# Designing a nanobody against HypA

The target is the hydrogenase maturation factor HypA from a candidate division Zixibacteria bacterium.

Target sequence: MCGEIMHELALAESIFHIVEKEMTKYPGSKALKVAIKLGALHEIVPDALQFGFDTMTANTSLAGVQLDIERIPIKGRCRNCGHEIVIEDFVFICPDCFSSDIEMTQGDALEITHLEIE

Starting nanobody, numbered sequentially along the chain: QVQLVESGGGLVQAGGSLRLSCAASGRTSSIVMYGWFRQAPGKERDIVAAISAKGGGSYYADSVKGRFTISRDNAKNTVYLQMNSLKPEDTAVYYCNAISVDAITAEKFDSWGQGTQVTVSS

Every structure and binding outcome here is predicted from modeled complexes, and none is measured.

## The Asp89–Phe92 loop and the His42 helix

The binder's Ser52, in CDR2, hydrogen-bonds to the backbone of target Asp89, and its Ile99, in CDR3, rests against target Phe92. How does Ser52Val + Ile99Leu look for binding? Very poor: predicted binding deteriorates sharply, and the model cannot place the mutant reliably. Valine has no hydroxyl to keep the hydrogen bond, a plausible cause, though leucine's different branching could also matter. The starting sequence remains the working design.

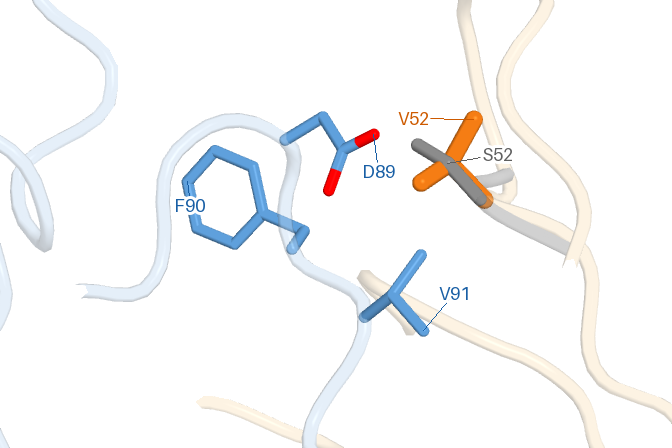
Ser52Val laid onto the earlier pose, with the old side chain gray, the new one orange and target Asp89, Phe90 and Val91 blue. Dashes in these pictures mark polar contacts in a single prediction; a bond that most other predictions lack is treated as absent in the text.

In CDR3, the backbone of Ile104 hydrogen-bonds to target His42, which the neighboring Thr105 only grazes. With Ile104His + Thr105Asp, is binding tightened or loosened? Seemingly neither, in the model. Both new residues merely brush target Asp108. The binder's Ala103 trades target His7 for Leu41 and His42, and its Lys108 gains a hydrogen bond to the backbone of target Ser100. Gains and losses may cancel, and the changes are not kept.

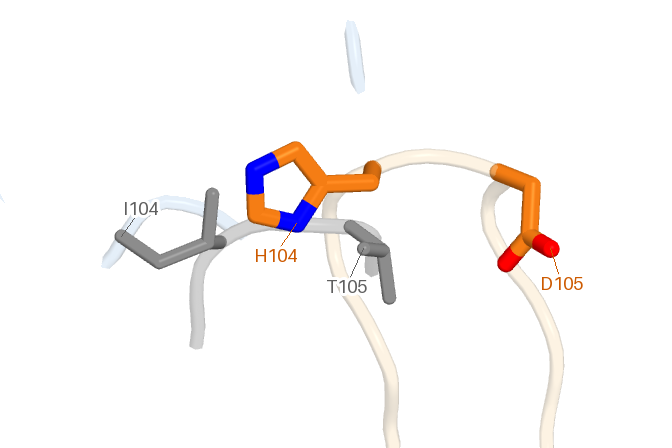
Ile104His + Thr105Asp, with the old binder laid onto the new pose and no target residue near enough to draw.

The binder's Val32, in CDR1, lies against target Phe90 and Phe92, while Ala106, in CDR3, meets target His42 and Asp108. Is Val32Ala + Ala106Pro likely to be harmful? Yes, it is predicted to be very harmful, with no dependable complex. Alanine would cover less of the aromatic rings, and proline restricts the backbone. Either could be responsible, and both are dropped.

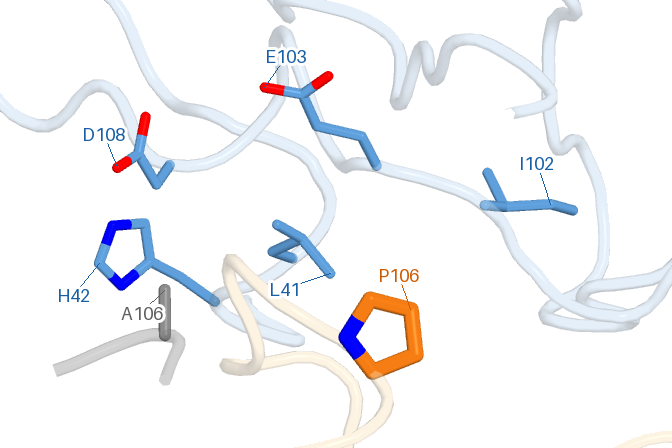
Ala106Pro laid onto the earlier pose, near target Leu41, His42 and Asp108.

The binder's Gly57, in CDR2, lightly touches target Asp89 and Val91, while Ile104 and Ala106 both engage target His42. Does Gly57Leu + Ile104Val + Ala106Pro improve recognition of the target? No, predicted recognition is plainly worse, and the binding mode is uncertain. Proline at 106 is again a suspect, but a greasy leucine beside a carboxylate may also fit badly. The working design stands.

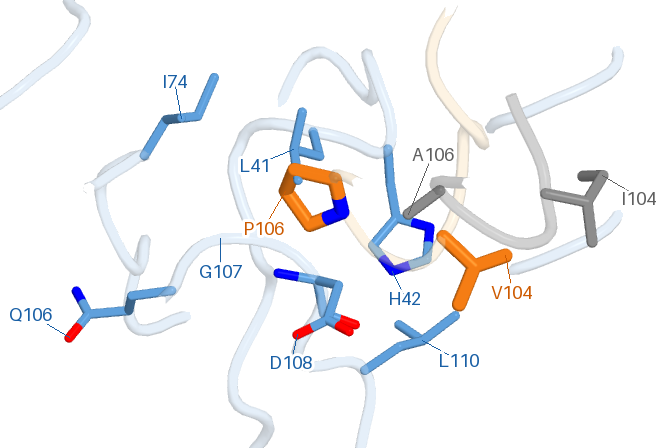
Ala106Pro and Ile104Val laid onto the earlier pose, near target Leu41, His42, Asp108 and Leu110.

Val101, in the binder's CDR3, makes a nonpolar contact with target Leu41, and Ile104 has its backbone bond to target His42. So, Val101Arg + Ile104Tyr: good idea or bad idea? Bad idea, by the prediction: binding drops steeply and no clear pose emerges. A long, charged arginine seems ill suited to a leucine partner, although tyrosine's bulk may contribute. Neither is retained.

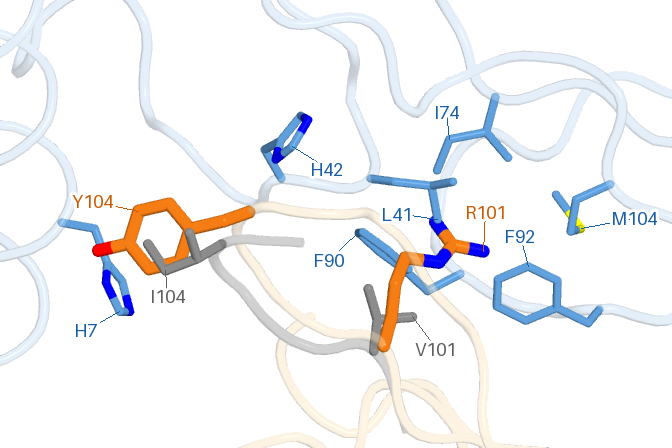
Val101Arg and Ile104Tyr laid onto the earlier pose, near target Leu41, His42, Phe90 and Phe92.

## CDR1 and CDR2 along the target's loop

The binder's Met33, in CDR1, leans on target Val91 and Phe92, and Gly57 still only skims target Asp89 and Val91. How does Met33Gln + Gly57Ser look for binding? Promising: predicted binding improves, and this mutant becomes the working design.

Gln33 hydrogen-bonds to the backbone of target Phe92. Ser57 sits against target Asp89 and bonds to it through both side chain and backbone. Nearby, the binder's Ser52 moves into closer contact with that aspartate, and Gly56 adds a backbone bond to it. The target's loop seems to offer polar groups that methionine and glycine left unused, though the two changes cannot be credited separately.

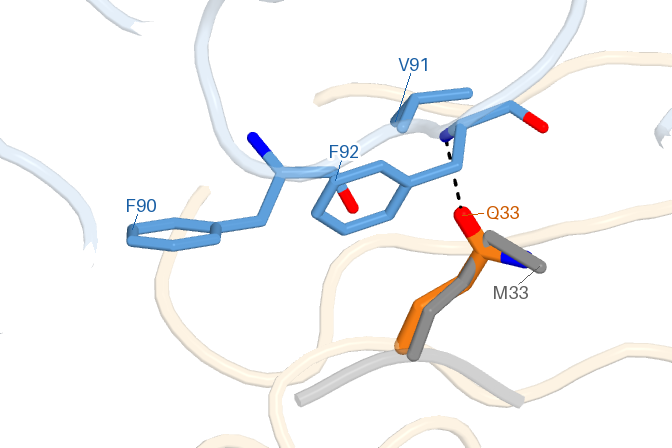
Met33Gln beside target Phe90, Val91 and Phe92.

## CDR3 at His7 and His42

The binder's Val101 contacts target Leu41, and Ala103 now touches target His7 while bonding to His42 through its backbone. With Val101Thr + Ala103Leu, is binding tightened or loosened? Greatly loosened, by the look of the model, which finds no convincing arrangement. Threonine is about valine's size but presents a hydroxyl to a hydrocarbon surface, which may be costly. The leucine's share is unknown, and both are discarded.

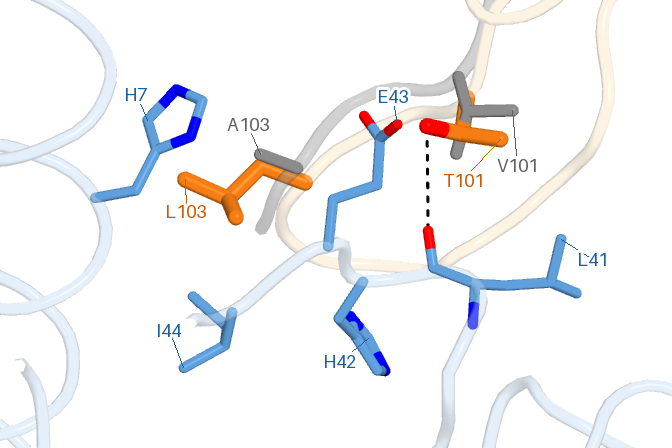
Ala103Leu and Val101Thr near target His7, Leu41, His42 and Ile44.

The binder's own Ser100, in CDR3, has no lasting contact with the target. Ala103 touches target His7, and both it and Ile104 use their backbones to bond to target His42. Is Ser100Gly + Ala103Tyr + Ile104Leu likely to be harmful? No, it is predicted to be beneficial, and all three changes enter the working design.

The contacts do not explain the gain: Gly100 still has no steady partner, Tyr103 meets His7, and the backbone bonds to His42 persist. Perhaps the aromatic ring covers the histidine better, or glycine lets the loop settle more easily. Position 103 evidently has room for a large side chain.

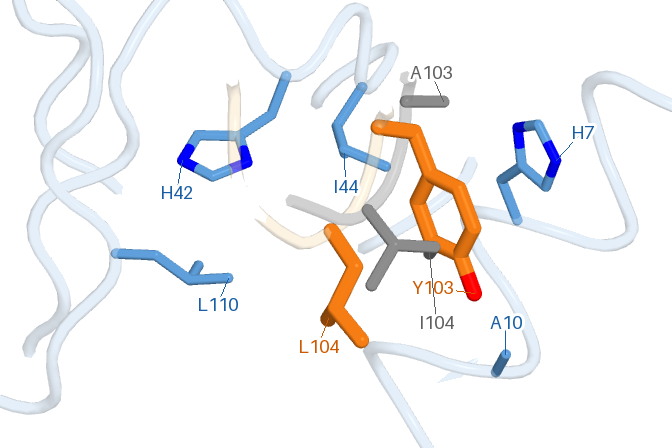
Ala103Tyr and Ile104Leu near target His7, Ala10, His42, Ile44 and Leu110.

## CDR2 around Asp89

The binder's Ser52 nestles against target Asp89 and bonds to its backbone, while Ala106 touches target Leu41, His42 and Asp108. Does Ser52Asn + Ala106Gly improve recognition? No, predicted recognition is much worse, with no trustworthy pose. Asparagine can form hydrogen bonds but may be too long for this spot, and glycine removes alanine's methyl group and loosens the loop. The mutant is set aside.

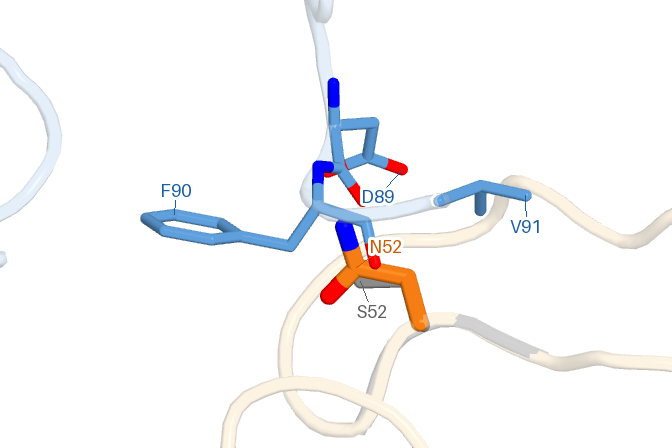
Ser52Asn laid onto the earlier pose, beside target Asp89, Phe90 and Val91.

The binder's Gln33 bonds to the backbone of target Phe92, and Gly55, in CDR2, just reaches target Asp89. Is Gln33Ile + Gly55Lys a good idea or a bad one? A bad one in the model, where binding falls sharply and the placement is unresolved. Isoleucine cannot replace the amide's hydrogen bond. Lysine might seem a natural partner for aspartate, but the turn may need glycine's flexibility. Neither is kept.

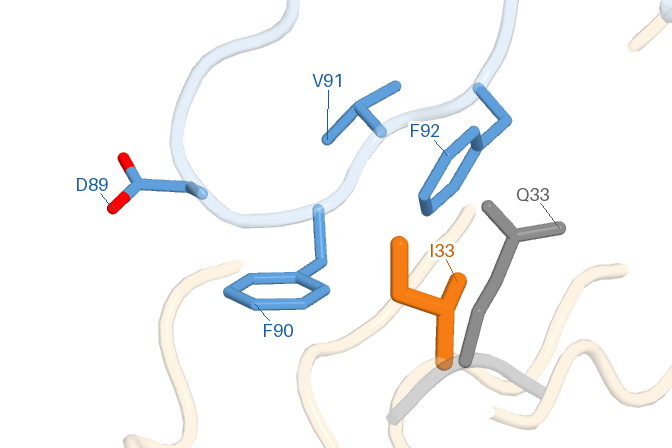
Gln33Ile beside target Asp89, Phe90, Val91 and Phe92.

The binder's Ser57 holds target Asp89 through side chain and backbone, and Leu104 makes a backbone bond to target His42. How does Ser57Asn + Leu104Gly look? Very poor: predicted binding deteriorates badly, without a well-defined complex. Asparagine may not reproduce serine's short reach, while glycine could leave CDR3 too mobile. The working design is unchanged.

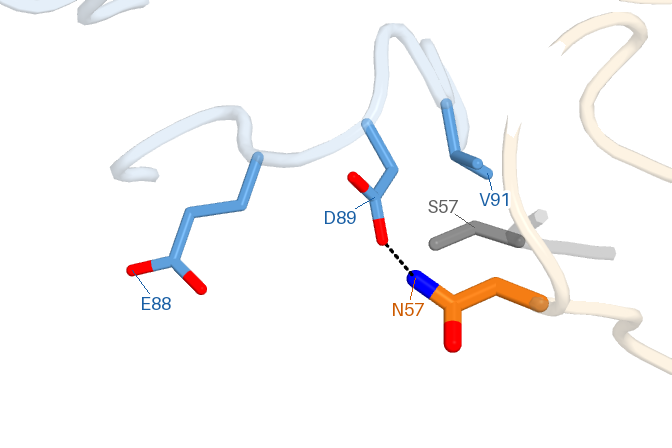
Ser57Asn near target Glu88, Asp89 and Val91.

## Both flanks of the interface

On one flank, the binder's Ser52 bonds to target Asp89. On the other, Tyr103 rests on target His7 and, like Leu104, bonds to His42 through its backbone. With Ser52Tyr + Tyr103Arg + Leu104Gln, is binding tightened or loosened? Much loosened, the prediction suggests, with no reliable docking. A ring at 52 could crowd Asp89, and the CDR3 changes make the loop's tip more polar. The causes cannot be separated, and all three are dropped.

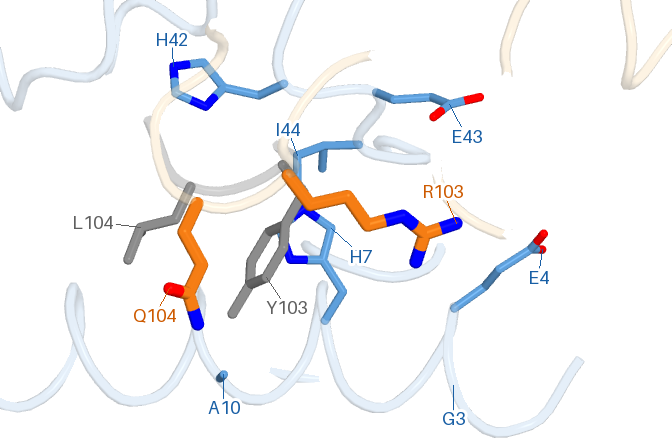
Tyr103Arg and Leu104Gln near target Glu4, His7, His42 and Glu43.

The binder's Val32 now contacts target Glu43 and Phe90, Tyr103 meets target His7 and His42, and Ala106 lies against target Leu41, His42 and Asp108. Is Val32Ile + Tyr103Pro + Ala106Gly likely to be harmful? Yes, severely so in the prediction, which yields no credible pose. Proline lacks a backbone NH and could disturb the bonding to His42, but the other changes also alter existing contacts. None is carried forward.

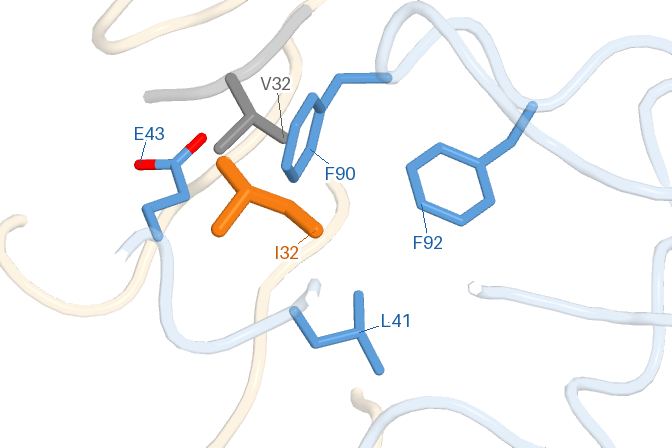
Val32Ile among target Leu41, Glu43, Phe90 and Phe92.

## The hydrophobic stretch from Phe90 to Phe98

The binder's Gln33 bonds to the backbone of target Phe92, and Tyr59, in CDR2, covers target Ile93 and Phe98. Does Gln33Asn + Tyr59Val improve recognition? Yes, predicted recognition improves, and this becomes the working design.

The shorter Asn33 bonds to the backbone of target Phe90 instead. Val59 keeps Ile93 and Phe98 and adds target Val91. The binder's framework Ile47 gains contact with Phe98, and Gly55 forms a backbone bond to target Asp89. Smaller side chains may let the surfaces sit closer, though either change could account for the gain.

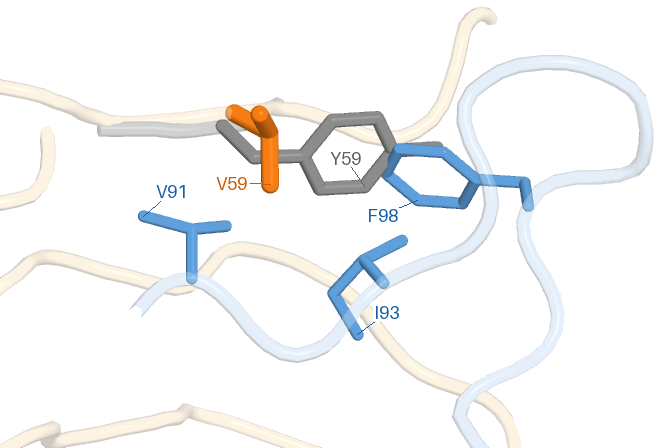
Tyr59Val against target Val91, Ile93 and Phe98.

The binder's Val32 sits among target Glu43, Phe90 and Phe92. Ser52 now bonds to target Asp89's side chain as well as its backbone, and Tyr103 engages target His7 and His42. Val32Ile + Ser52Leu + Tyr103Pro: good idea or bad? Bad, computationally: binding drops a long way and the pose is undetermined. Leucine cannot make serine's hydrogen bonds, and the other two changes have already failed in company. The working design stays.

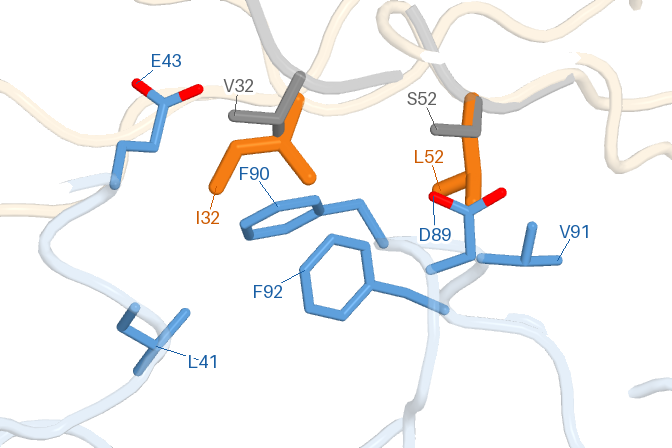
Val32Ile and Ser52Leu laid onto the earlier pose, near target Glu43, Asp89, Phe90 and Phe92.

The binder's Asn33 bonds to the backbone of target Phe90, and Leu104 keeps its backbone bond to target His42. How does Asn33Trp + Leu104Val look? Very poor, with a large predicted loss and no settled complex. Tryptophan is probably too bulky for a site that suits a small amide, though valine's effect is not isolated. Both are rejected.

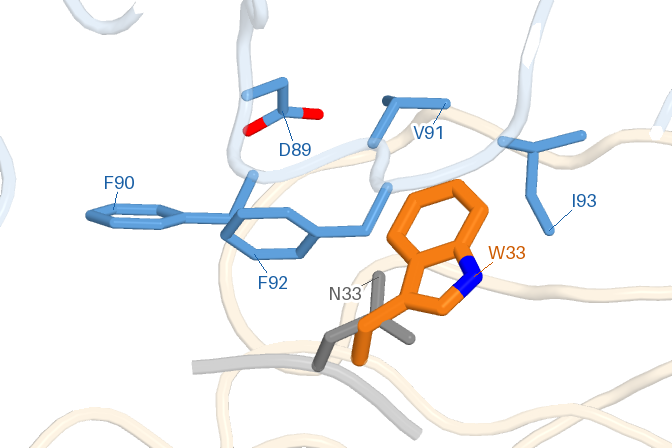
Asn33Trp beside target Asp89, Phe90, Val91, Phe92 and Ile93.

The binder's Val32 fits against target Glu43, Phe90 and Phe92, and Ala106 against target Leu41, His42 and Asp108. With Val32Ile + Ala106Gly, is binding tightened or loosened? Sharply loosened, by the look of the prediction, and the model offers no firm placement. This pair therefore fails even without proline at 103. Adding one carbon and removing another seems minor, which suggests that at least one site is closely fitted. Neither change is adopted.

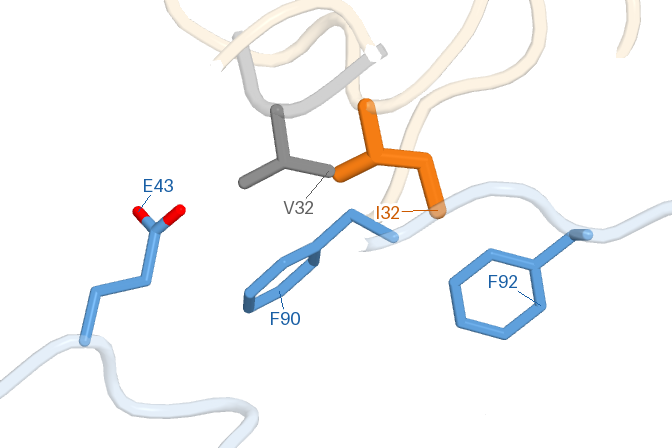
Val32Ile beside target Glu43, Phe90 and Phe92.

The binder's Val32 has those same partners, Gly55 bonds through its backbone to target Asp89, and Tyr103 engages target His7 and His42. Is Val32Thr + Gly55Ile + Tyr103Leu likely to be harmful? Yes, it is predicted to be very harmful, and it is not kept.

The binder shifts on the target. Thr32 still touches both phenylalanines and gains a bond to Phe90's backbone, but Ile55 only presses against Asp89, and Leu103 moves to target Leu41. The binder's Asn33 loses its bond to Phe90, and Ser52 loses its packing and side-chain bond with Asp89. One new hydrogen bond apparently cannot repay a disrupted network.

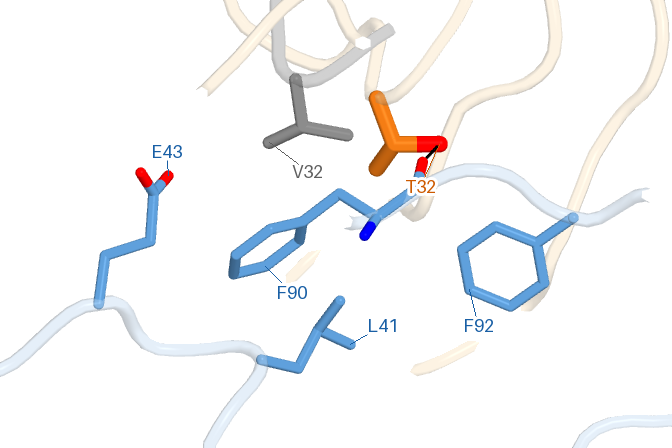
Val32Thr among target Leu41, Glu43, Phe90 and Phe92.

## What HypA asks of a binder

The best design overall is the Gln33Asn + Tyr59Val mutant, which differs from the start by Met33Asn + Gly57Ser + Tyr59Val + Ser100Gly + Ala103Tyr + Ile104Leu. It is predicted to bind far better, with a confidently modeled interface.

Final sequence: QVQLVESGGGLVQAGGSLRLSCAASGRTSSIVNYGWFRQAPGKERDIVAAISAKGGSSVYADSVKGRFTISRDNAKNTVYLQMNSLKPEDTAVYYCNAIGVDYLTAEKFDSWGQGTQVTVSS

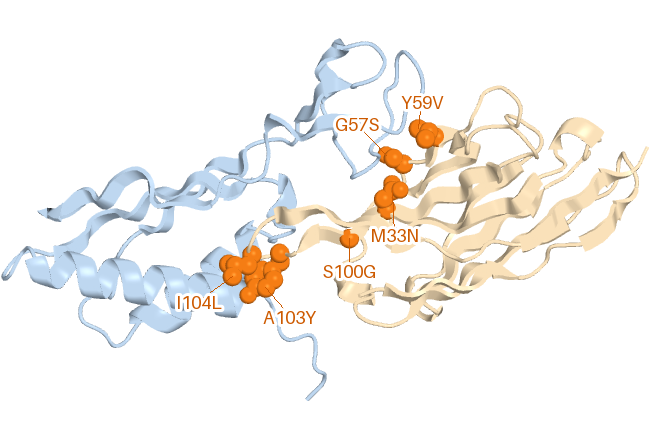
The final complex, with the target pale blue, the binder pale orange and side chains that differ from the start as orange spheres.

Around target Asp89, the predictions favor a compact CDR2 rich in hydrogen bonds: serines at 52 and 57, and glycines at 55 and 56 offering their backbones. The binder's Lys54 adds a salt bridge to target Glu43, and an amide at 33 reaches the backbone of the target's loop.

The target's hydrophobic surface favors modest nonpolar side chains. The binder's Val32 covers Phe90 and Phe92, and Ile99 also meets Phe92. Val59 and Ile47 share Ile93 and Phe98, with framework Ala61 joining at Phe98. The binder's Phe37 rests on target Ser100, and its Lys108 on target Phe92 and Met104.

At the target's helices, the predictions favor Val101 against Leu41, Tyr103 against His7, backbone bonds from 103 and 104 to His42, and alanine at 106 against Leu41, His42 and Asp108.

They discourage larger residues at binder positions 52, 55 and 57, isoleucine or tryptophan at 33, polar residues at 101, proline at 103, proline or glycine at 106, and replacing Val32. Every mutant combined several changes, so these preferences are inferred from combinations rather than established one position at a time.